Student: One phenylalanine seems to be the landmark of this site, an aromatic ring on a strand of the target, a DUF4268 domain-containing protein from Methanomicrobiales. What meets it? Here are the two chains.
Target: MPAIRISEGSELAQQPEPFKNEYELQEILAGHPVLLVDRDDSALVTICRELPFENGFADIVLIDSNGLPVIVEVKLARNEESRREVVGRLCDSLSAMRNLTPDAVNERSAGLLEETLQSMAGAEGEESPGERLALLKSNFASYLRAGQIRGIIVLDAAPDDLIREFSYLNEHSDLDLRLLVVERYRLGRNEYFYHSRFLVSGEADPEIKRQRLRLRLIVEKFSKMKPPIFSTHATGKENVRVYREGWPAAVHYEFGDRGDSISIELQVRHREYPKVADFLSRLREHLATAISKTQRVELVTDPSGWTRLQFFFGEEIDPYWIAQSMVRLCKTEKDLSTLLQEGSG
Starting minibinder: RRRRRRRRLRRYLAILRVLLARYEQNDEDEDDIEEVRRHYDRVQRAYDDDDDDDDDELDAIMAAFFRYRNVVLITDDDDDDEELERRRR

Folding the sequences together gives this model.
Amino acid sequence: MPAIRISEGSELAQQPEPFKNEYELQEILAGHPVLLVDRDDSALVTICRELPFENGFADIVLIDSNGLPVIVEVKLARNEESRREVVGRLCDSLSAMRNLTPDAVNERSAGLLEETLQSMAGAEGEESPGERLALLKSNFASYLRAGQIRGIIVLDAAPDDLIREFSYLNEHSDLDLRLLVVERYRLGRNEYFYHSRFLVSGEADPEIKRQRLRLRLIVEKFSKMKPPIFSTHATGKENVRVYREGWPAAVHYEFGDRGDSISIELQVRHREYPKVADFLSRLREHLATAISKTQRVELVTDPSGWTRLQFFFGEEIDPYWIAQSMVRLCKTEKDLSTLLQEGSG
Amino acid sequence: RRRRRRRRLRRYLAILRVLLARYEQNDEDEDDIEEVRRHYDRVQRAYDDDDDDDDDELDAIMAAFFRYRNVVLITDDDDDDEELERRRR
Repeated sequence: MPAIRISEGSELAQQPEPFKNEYELQEILAGHPVLLVDRDDSALVTICRELPFENGFADIVLIDSNGLPVIVEVKLARNEESRREVVGRLCDSLSAMRNLTPDAVNERSAGLLEETLQSMAGAEGEESPGERLALLKSNFASYLRAGQIRGIIVLDAAPDDLIREFSYLNEHSDLDLRLLVVERYRLGRNEYFYHSRFLVSGEADPEIKRQRLRLRLIVEKFSKMKPPIFSTHATGKENVRVYREGWPAAVHYEFGDRGDSISIELQVRHREYPKVADFLSRLREHLATAISKTQRVELVTDPSGWTRLQFFFGEEIDPYWIAQSMVRLCKTEKDLSTLLQEGSG
Repeated sequence: RRRRRRRRLRRYLAILRVLLARYEQNDEDEDDIEEVRRHYDRVQRAYDDDDDDDDDELDAIMAAFFRYRNVVLITDDDDDDEELERRRR
């Protein structure tokens, strides 16, 4: 339990002020697109508000520094329209947008797409604005043709069932879907600040998103296969550790997303358990037939002090095979447990 | 100028106080909460010390932190300047 040091926390817990209407929230977002950017995402530039489609409007349309189109739908929590209807509106807008060419988007935005692209290409520091403009246009067209459009729902408050539904869609599809809450706080007579918090966030790159989903499927299958003495713990978006009950934290297994491959690993802090680290070399030879269909097998010691025995599987390898391979790797736990008891003595 | 400095630093503290309270209320990651607390302590020290040697650096740090945390501050500094000019006229 973290220690709370602010003695006036509950007395100073200022509540957000309600937005007057959806237009006000939409206006702030369009003028301050930093509110729509999750950490490490590319910056956004607003193209327009209320882009018309045959059967409606997108509330805000933006473009990132790589040419990725982004659609935002805005809703206030007090609006009596069903919250599930806002997900449907976003899907309608994404569907309508992907059927447009860049020329059609530019026409429907009254020329603002082209104006925005030219402004981005002429930004301070650009060494080759003409090549930059061509690249942005080409990428934007490519994203539209591929249906690669980021969808963002913005509310002033989000119910848990919407969060769970949106999380499910984002994690189990190729769509880049985001859900965020924006709050408005008064500091003084004419002083306000706005704060956005992403409740559902994703990776903008579809290939990276697909790889993360693949890792999750592998780990889910492993969890159903594993002996009960093992537990899994996600240590980040790219790694899931597998702990053996009773082992020190300095020794564990791991699933890793390595870009174009998935790894299964056995890891040890070599300074604390040098006999275990030495034994990993022998395990590599003994496991060559039991852990097959690998691209490569590596034994490395990194600068942080971890010795890692790594088995890499390409994208073509069945997730079930990778999960089964981790079960086979985990059979080494008996030999390792013996070495760990000897090291403690 | 000292009045504007104190007002600016109070503004930072007010924002950070709200963030900390909301992050604790929402059960955010402990590392994120500690980062907000660390920035609060830094601004509080600058406020207490009344030493402006590092103000440009502090302002840059706070601007970067607010951008990283998706905070947009809208101030009417023009309104303040207009009000001060009215008083001086």

Tutor: The ring is the target's Phe193. The binder's first helix brings Ile15 and Val18 to it, and its short strand adds Val71 and Leu73. That strand also pairs, backbone to backbone, with the target's Tyr192 and Tyr194. Around this greasy centre lie charges: binder Arg11 meets the target's Glu191, and binder Arg22 meets its Glu183. Structures and outcomes here are all computed, never measured, so whether any design really binds is unknown.

Student: Start with p.Glu24Arg/p.Leu58Arg/p.Thr75Leu: helix 1, helix 3 and the loop after the strand. What does this mutant do?

Tutor: It is predicted to be harmless, no better than the starting design, which stays the incumbent. Arg24 gains a salt bridge with the target's Glu11, where Glu24 had no lasting partner. Position 58 touches nothing before or after. Thr75 rests against the target's Glu191; Leu75 only grazes it and Asn190. Binder Tyr23 also loses its contact with the target's His195, which may offset the new salt bridge.

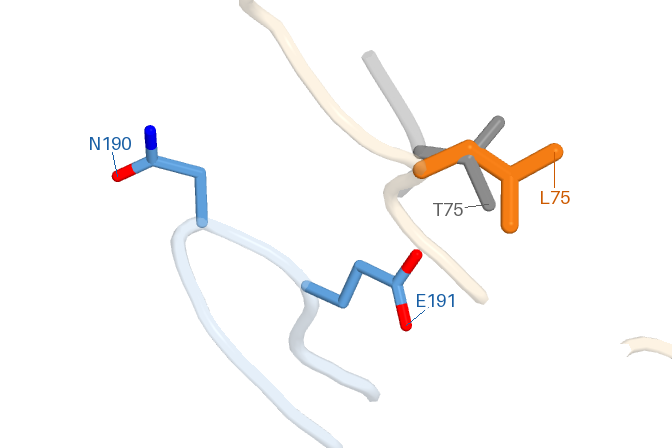
p.Thr75Leu, with the old side chain in gray, the new one in orange and the target's Asn190 and Glu191 in blue. In every panel, a dashed line is a polar contact in that particular model; some don't hold up in repeat predictions, and the text doesn't count them.

Student: Next, p.Val18Thr/p.Arg37Ala, on helices 1 and 2, made from the same incumbent?

Tutor: Predicted affinity is essentially unchanged, and the incumbent stays. Thr18 keeps Val18's contacts with the target's Tyr185 and Phe193 but loses the one with Gln14. Arg37 had only a passing touch on the target's Ile4 and Arg5, and Ala37 has none. Threonine is close to valine in size, which probably explains the tolerance.

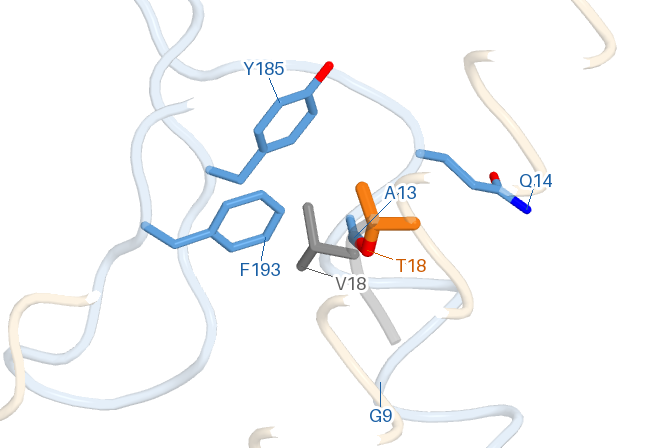
p.Val18Thr beside the target's Gly9, Ala13, Gln14, Tyr185 and Phe193.

Student: And p.Arg11Lys/p.Val18Ile/p.Glu24Asp, all on helix 1?

Tutor: The calculation neither favors nor disfavors this mutant, so it is not carried forward. Lys11 keeps the salt bridge with the target's Glu191 and the contact with Leu187. Ile18 touches the same three target residues as Val18: Gln14, Tyr185 and Phe193. Position 24 is idle either way. Each change preserves charge or greasiness, which likely accounts for the flat result.

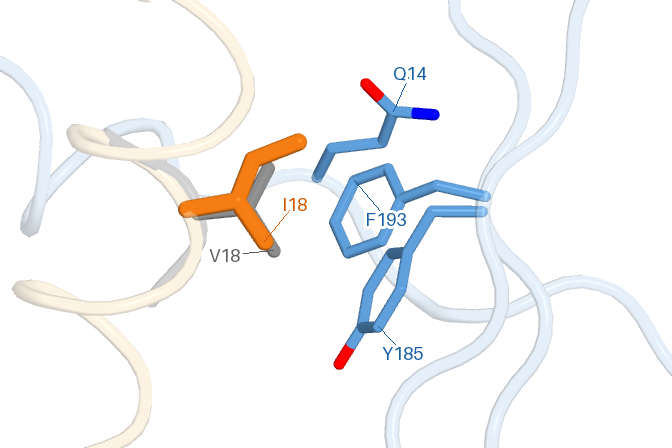
p.Val18Ile beside the target's Gln14, Tyr185 and Phe193.

Student: What if position 11 loses its charge, in p.Arg11Phe/p.Asn70Thr? Residue 70 sits in the loop just before the strand.

Tutor: That mutant is a poorer predicted binder, and the incumbent stays. Phe11 still covers the target's Leu187 but cannot form the salt bridge with Glu191. Asn70's side chain hydrogen-bonds to the backbone of the target's Val34 and Val37, and its own backbone pairs with Ser196; Thr70 has only a hydrogen bond to His195. Both losses plausibly hurt, but the pair cannot be separated.

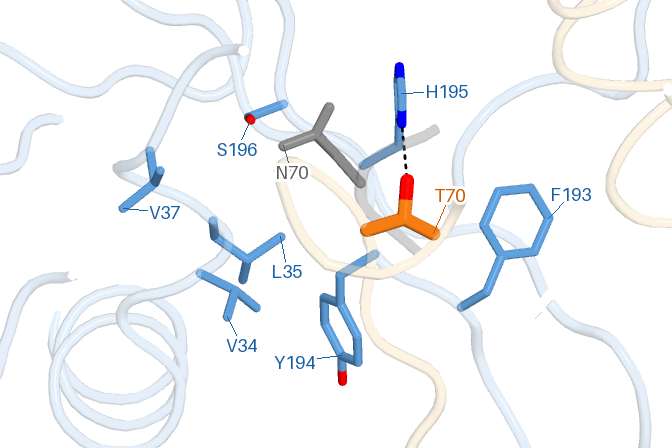
p.Asn70Thr beside the target's Val34, Leu35, Val37, Phe193, Tyr194, His195 and Ser196.

Student: Now p.Leu73Met/p.Thr75Leu, in the strand and the loop after it?

Tutor: This one outperforms the incumbent in silico and replaces it. The contacts don't explain why. Leu73 packs against the target's Phe193, while Met73 only lightly touches Leu187, Tyr192 and Phe193. Leu75 stays against Glu191, as Thr75 did. The leucine at 75 brought no gain in its earlier company, which points toward Met73 without proving it.

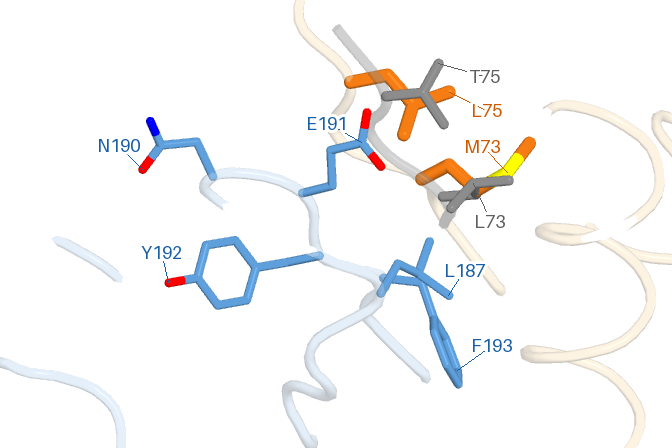
p.Leu73Met/p.Thr75Leu beside the target's Leu187, Asn190, Glu191, Tyr192 and Phe193.

Student: On that new incumbent, p.Arg69Gln/p.Ile74Val, at the end of helix 3 and in the strand?

Tutor: Predicted affinity is higher again, and this mutant becomes the incumbent. Arg69 sat near the target's Arg39, like charge facing like; Gln69 hydrogen-bonds to it instead, while its backbone keeps a bond to His195. Val74 keeps the strand pairing with Tyr192 and the contact with Tyr194, but gives up Ile28 and His32. Relief of the charge clash is a reasonable guess at the cause, though the two changes arrive together.

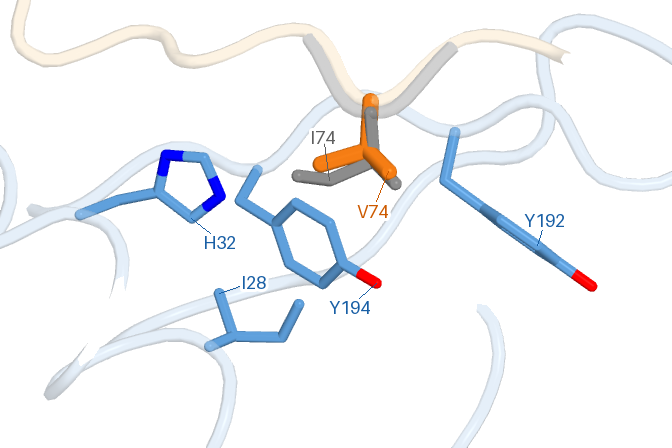
p.Ile74Val beside the target's Ile28, His32, Tyr192 and Tyr194.

Student: Would more grease help, as in p.Val18Leu/p.Arg22Ile/p.Glu28Asn? The first two are on helix 1, the third in the loop after it.

Tutor: It is predicted to be very harmful, so the incumbent stands. Arg22 holds a salt bridge with the target's Glu183 and a hydrogen bond to Tyr185; Ile22 offers only packing, on Tyr185 and Phe193. Asn28 loses Glu28's salt bridge with Arg197. Leu18 keeps Tyr185 and Phe193 but not Gln14. Two lost salt bridges are the likeliest cause, though no variant isolates either.

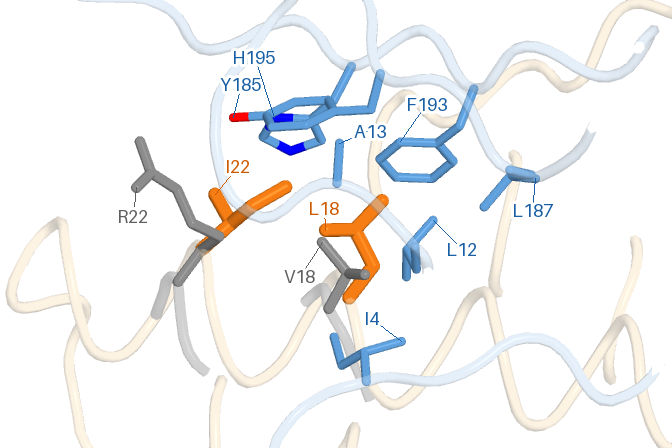
p.Val18Leu/p.Arg22Ile, the old binder laid onto the new pose, with the target's Ile4, Leu12, Ala13, Tyr185, Leu187, Phe193 and His195.

Student: Then p.Leu19Ser/p.Ala21Phe, also on helix 1?

Tutor: The calculation strongly disfavors it, and the incumbent stays. Leu19 packs against the target's His195; Ser19 reaches nothing. Phe21 picks up Gln14, where Ala21 barely met Ala13. Tyr23 of the binder also loses both its packing and its hydrogen bond with His195. Serine is probably too small and polar to replace leucine here, but the bulky Phe21 may share the blame.

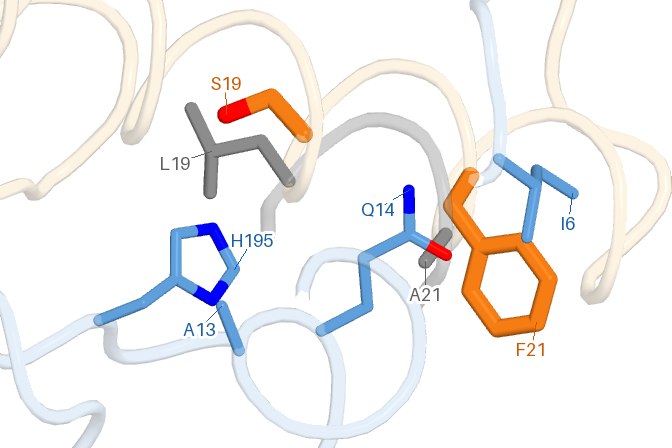
p.Leu19Ser/p.Ala21Phe beside the target's Ile6, Ala13, Gln14 and His195.

Student: One residue along, p.Leu20Asn/p.Arg37Ala?

Tutor: It is a match for the incumbent in predicted binding, and so is not adopted. Asn20 still packs on the target's Ile6, as Leu20 does. Position 37 has no real role before or after, in line with the earlier mutant carrying the same alanine. The retained contact may be why the polar swap costs nothing.

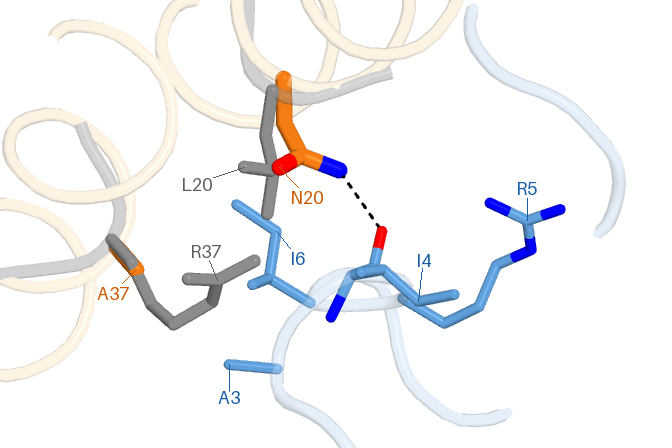
p.Leu20Asn/p.Arg37Ala, the old binder laid onto the new pose, with the target's Ala3, Ile4, Arg5 and Ile6.

Student: Could a larger aromatic suit the phenylalanine? Take p.Ile15Trp/p.Val18His/p.Asn26Gln, all on helix 1.

Tutor: This mutant badly underperforms in silico, and the incumbent stays. The model finds no placement worth trusting, so its new contacts can't be read. What is at stake is clear: Ile15 packs on the target's Leu187 and Phe193, Val18 on Gln14, Tyr185 and Phe193, while Asn26 scarcely meets Arg197. Tryptophan's bulk may not fit, but the three changes can't be told apart.

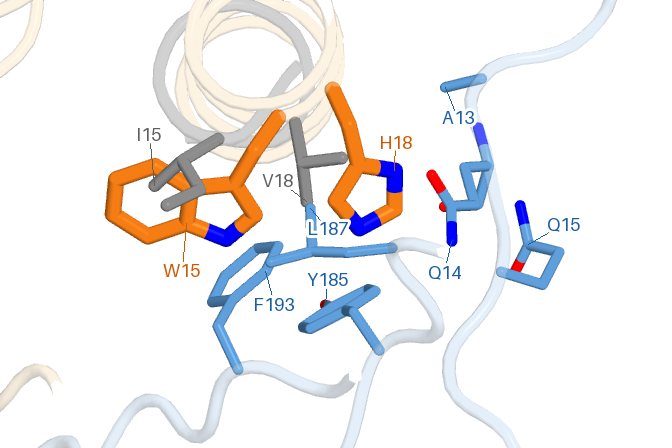
p.Ile15Trp/p.Val18His, laid onto the earlier design's pose, with the target's Ala13, Gln14, Gln15, Tyr185, Leu187 and Phe193.

Student: What about p.Ala14Ile/p.Val18Thr/p.Tyr47Arg, two on helix 1 and one on helix 2?

Tutor: It is a better predicted binder and becomes the incumbent. Ala14 hardly touched the target's Leu187; Ile14 packs on it and on Glu11 and Gln14. Thr18 keeps all of Val18's contacts and adds a hydrogen bond to the backbone of Gln14. Arg47 forms a salt bridge with Glu11, where Tyr47 had no partner. The added contacts fit the gain, but how it divides among them is unknown.

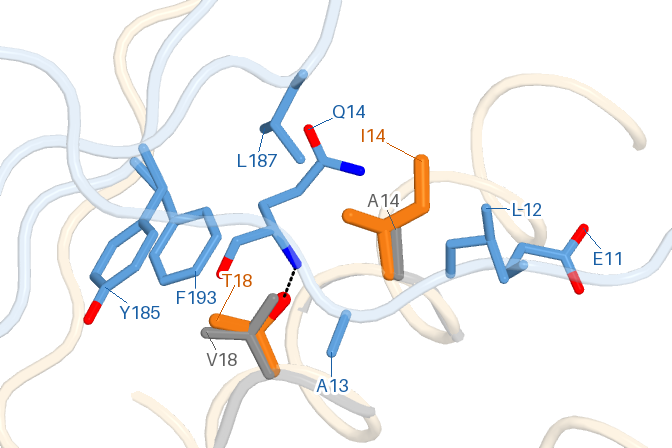
p.Ala14Ile/p.Val18Thr, the old binder laid onto the new pose, with the target's Glu11, Leu12, Ala13, Gln14, Tyr185, Leu187 and Phe193.

Student: On this incumbent, p.Leu19Tyr/p.Asp31Tyr/p.Asp76Lys: helix 1, helix 2 and the loop after the strand?

Tutor: Predicted affinity is far lower, so the incumbent is kept. Tyr19 trades Leu19's packing on the target's His195 for a hydrogen bond. Position 31 touches nothing either way. Lys76 loses Asp76's backbone hydrogen bond to Glu191 and only brushes Arg189, Asn190 and Glu191. Elsewhere, binder Glu28 and Asp32 lose their salt bridges with Arg197 and Arg39, a likely part of the cost, whichever change sets it off.

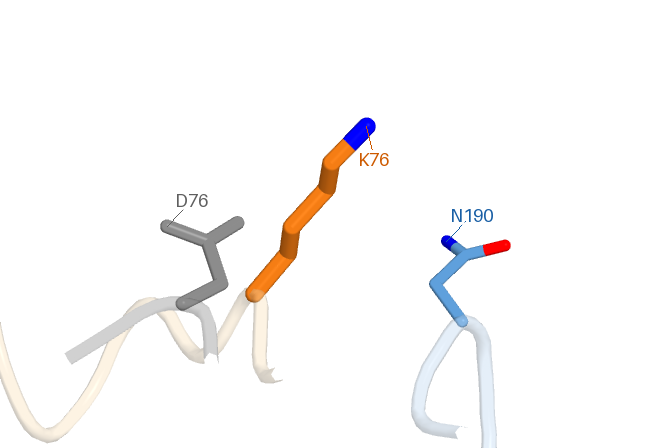
p.Asp76Lys, the old binder laid onto the new pose, with the target's Asn190.

Student: And p.Asn26His/p.Tyr40Phe, on helices 1 and 2?

Tutor: No real difference is predicted, and the incumbent stays. His26 gains packing and a hydrogen bond with the target's Arg197, which Asn26 barely met. Position 40 is out of contact in both. Binder Leu13 loses its contact with Glu11, and Asn70 one of its bonds to Ser196, so gains and losses may cancel.

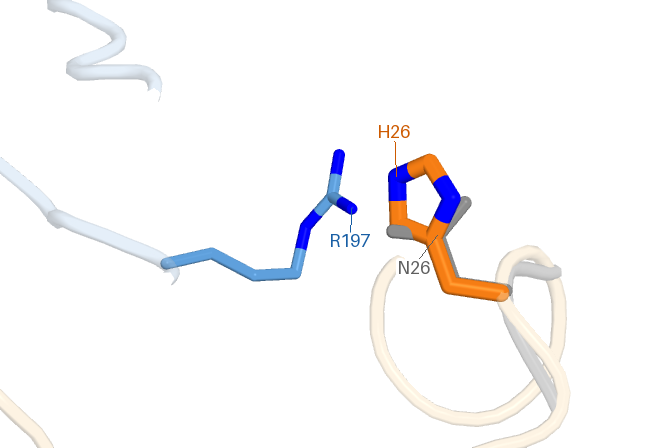
p.Asn26His beside the target's Arg197.

Student: Back to the loop before the strand, with p.Arg17Met/p.Asn70His?

Tutor: It is a much poorer predicted binder, and the incumbent is unchanged. His70 packs on the target's Val34, Leu35 and Val37 and keeps the backbone pairing with Ser196, but its side chain bonds only to the backbone of Val37, no longer to that of Val34. Met17 loses Arg17's packing on Ala13. The lost hydrogen bond may matter, yet Arg17 changes too.

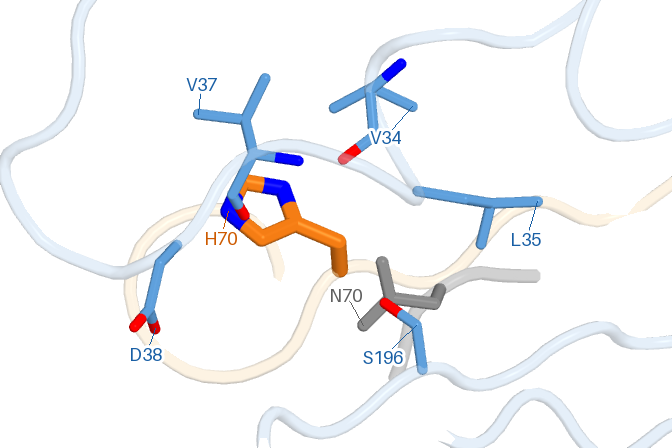
p.Asn70His beside the target's Val34, Leu35, Val37, Asp38 and Ser196.

Student: So which design is best overall?

Tutor: The incumbent is, carrying p.Ala14Ile/p.Val18Thr/p.Tyr47Arg/p.Arg69Gln/p.Leu73Met/p.Ile74Val/p.Thr75Leu. It is a far better predicted binder than the starting design.
Final minibinder: RRRRRRRRLRRYLIILRTLLARYEQNDEDEDDIEEVRRHYDRVQRARDDDDDDDDDELDAIMAAFFRYQNVVMVLDDDDDDEELERRRR

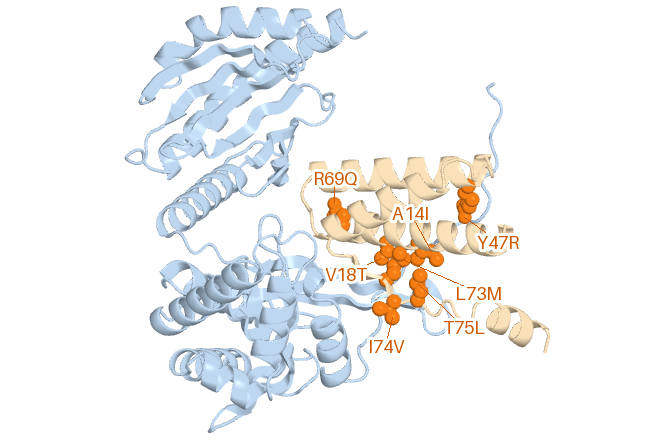
The whole final complex, with the target in pale blue, the binder in pale orange and the side chains that differ from the start as orange spheres.

Student: What, then, does this target want from a binder?

Tutor: The predictions favor a helix and a strand closing over the target's Phe193 and Leu187. On the helix, position 15 is best left as isoleucine, since the one mutant with tryptophan there fails, albeit in company. Position 18 accepts valine, isoleucine or threonine; leucine and histidine appear only in failing mutants. Position 14 seems to suit a mid-sized greasy residue, and position 19 leucine, facing His195.

Around that core, charges should match. Position 11 wants a positive side chain for Glu191, and lysine serves as well as arginine. Arg22 for Glu183, Glu28 for Arg197 and Asp32 for Arg39 look worth keeping, as does Arg47 for Glu11. Near Arg39, glutamine at 69 appears kinder than another arginine.

At the strand, Asn70 deserves protection: threonine and histidine both sit in poorer mutants, though never alone. Met73, Val74 and Leu75 belong to the favored design, without proof of what each adds. Positions 20 and 37 leave room for change. Above all, the predictions advise against trading a paired charge for grease, or forcing bulk into the helix face that meets Phe193.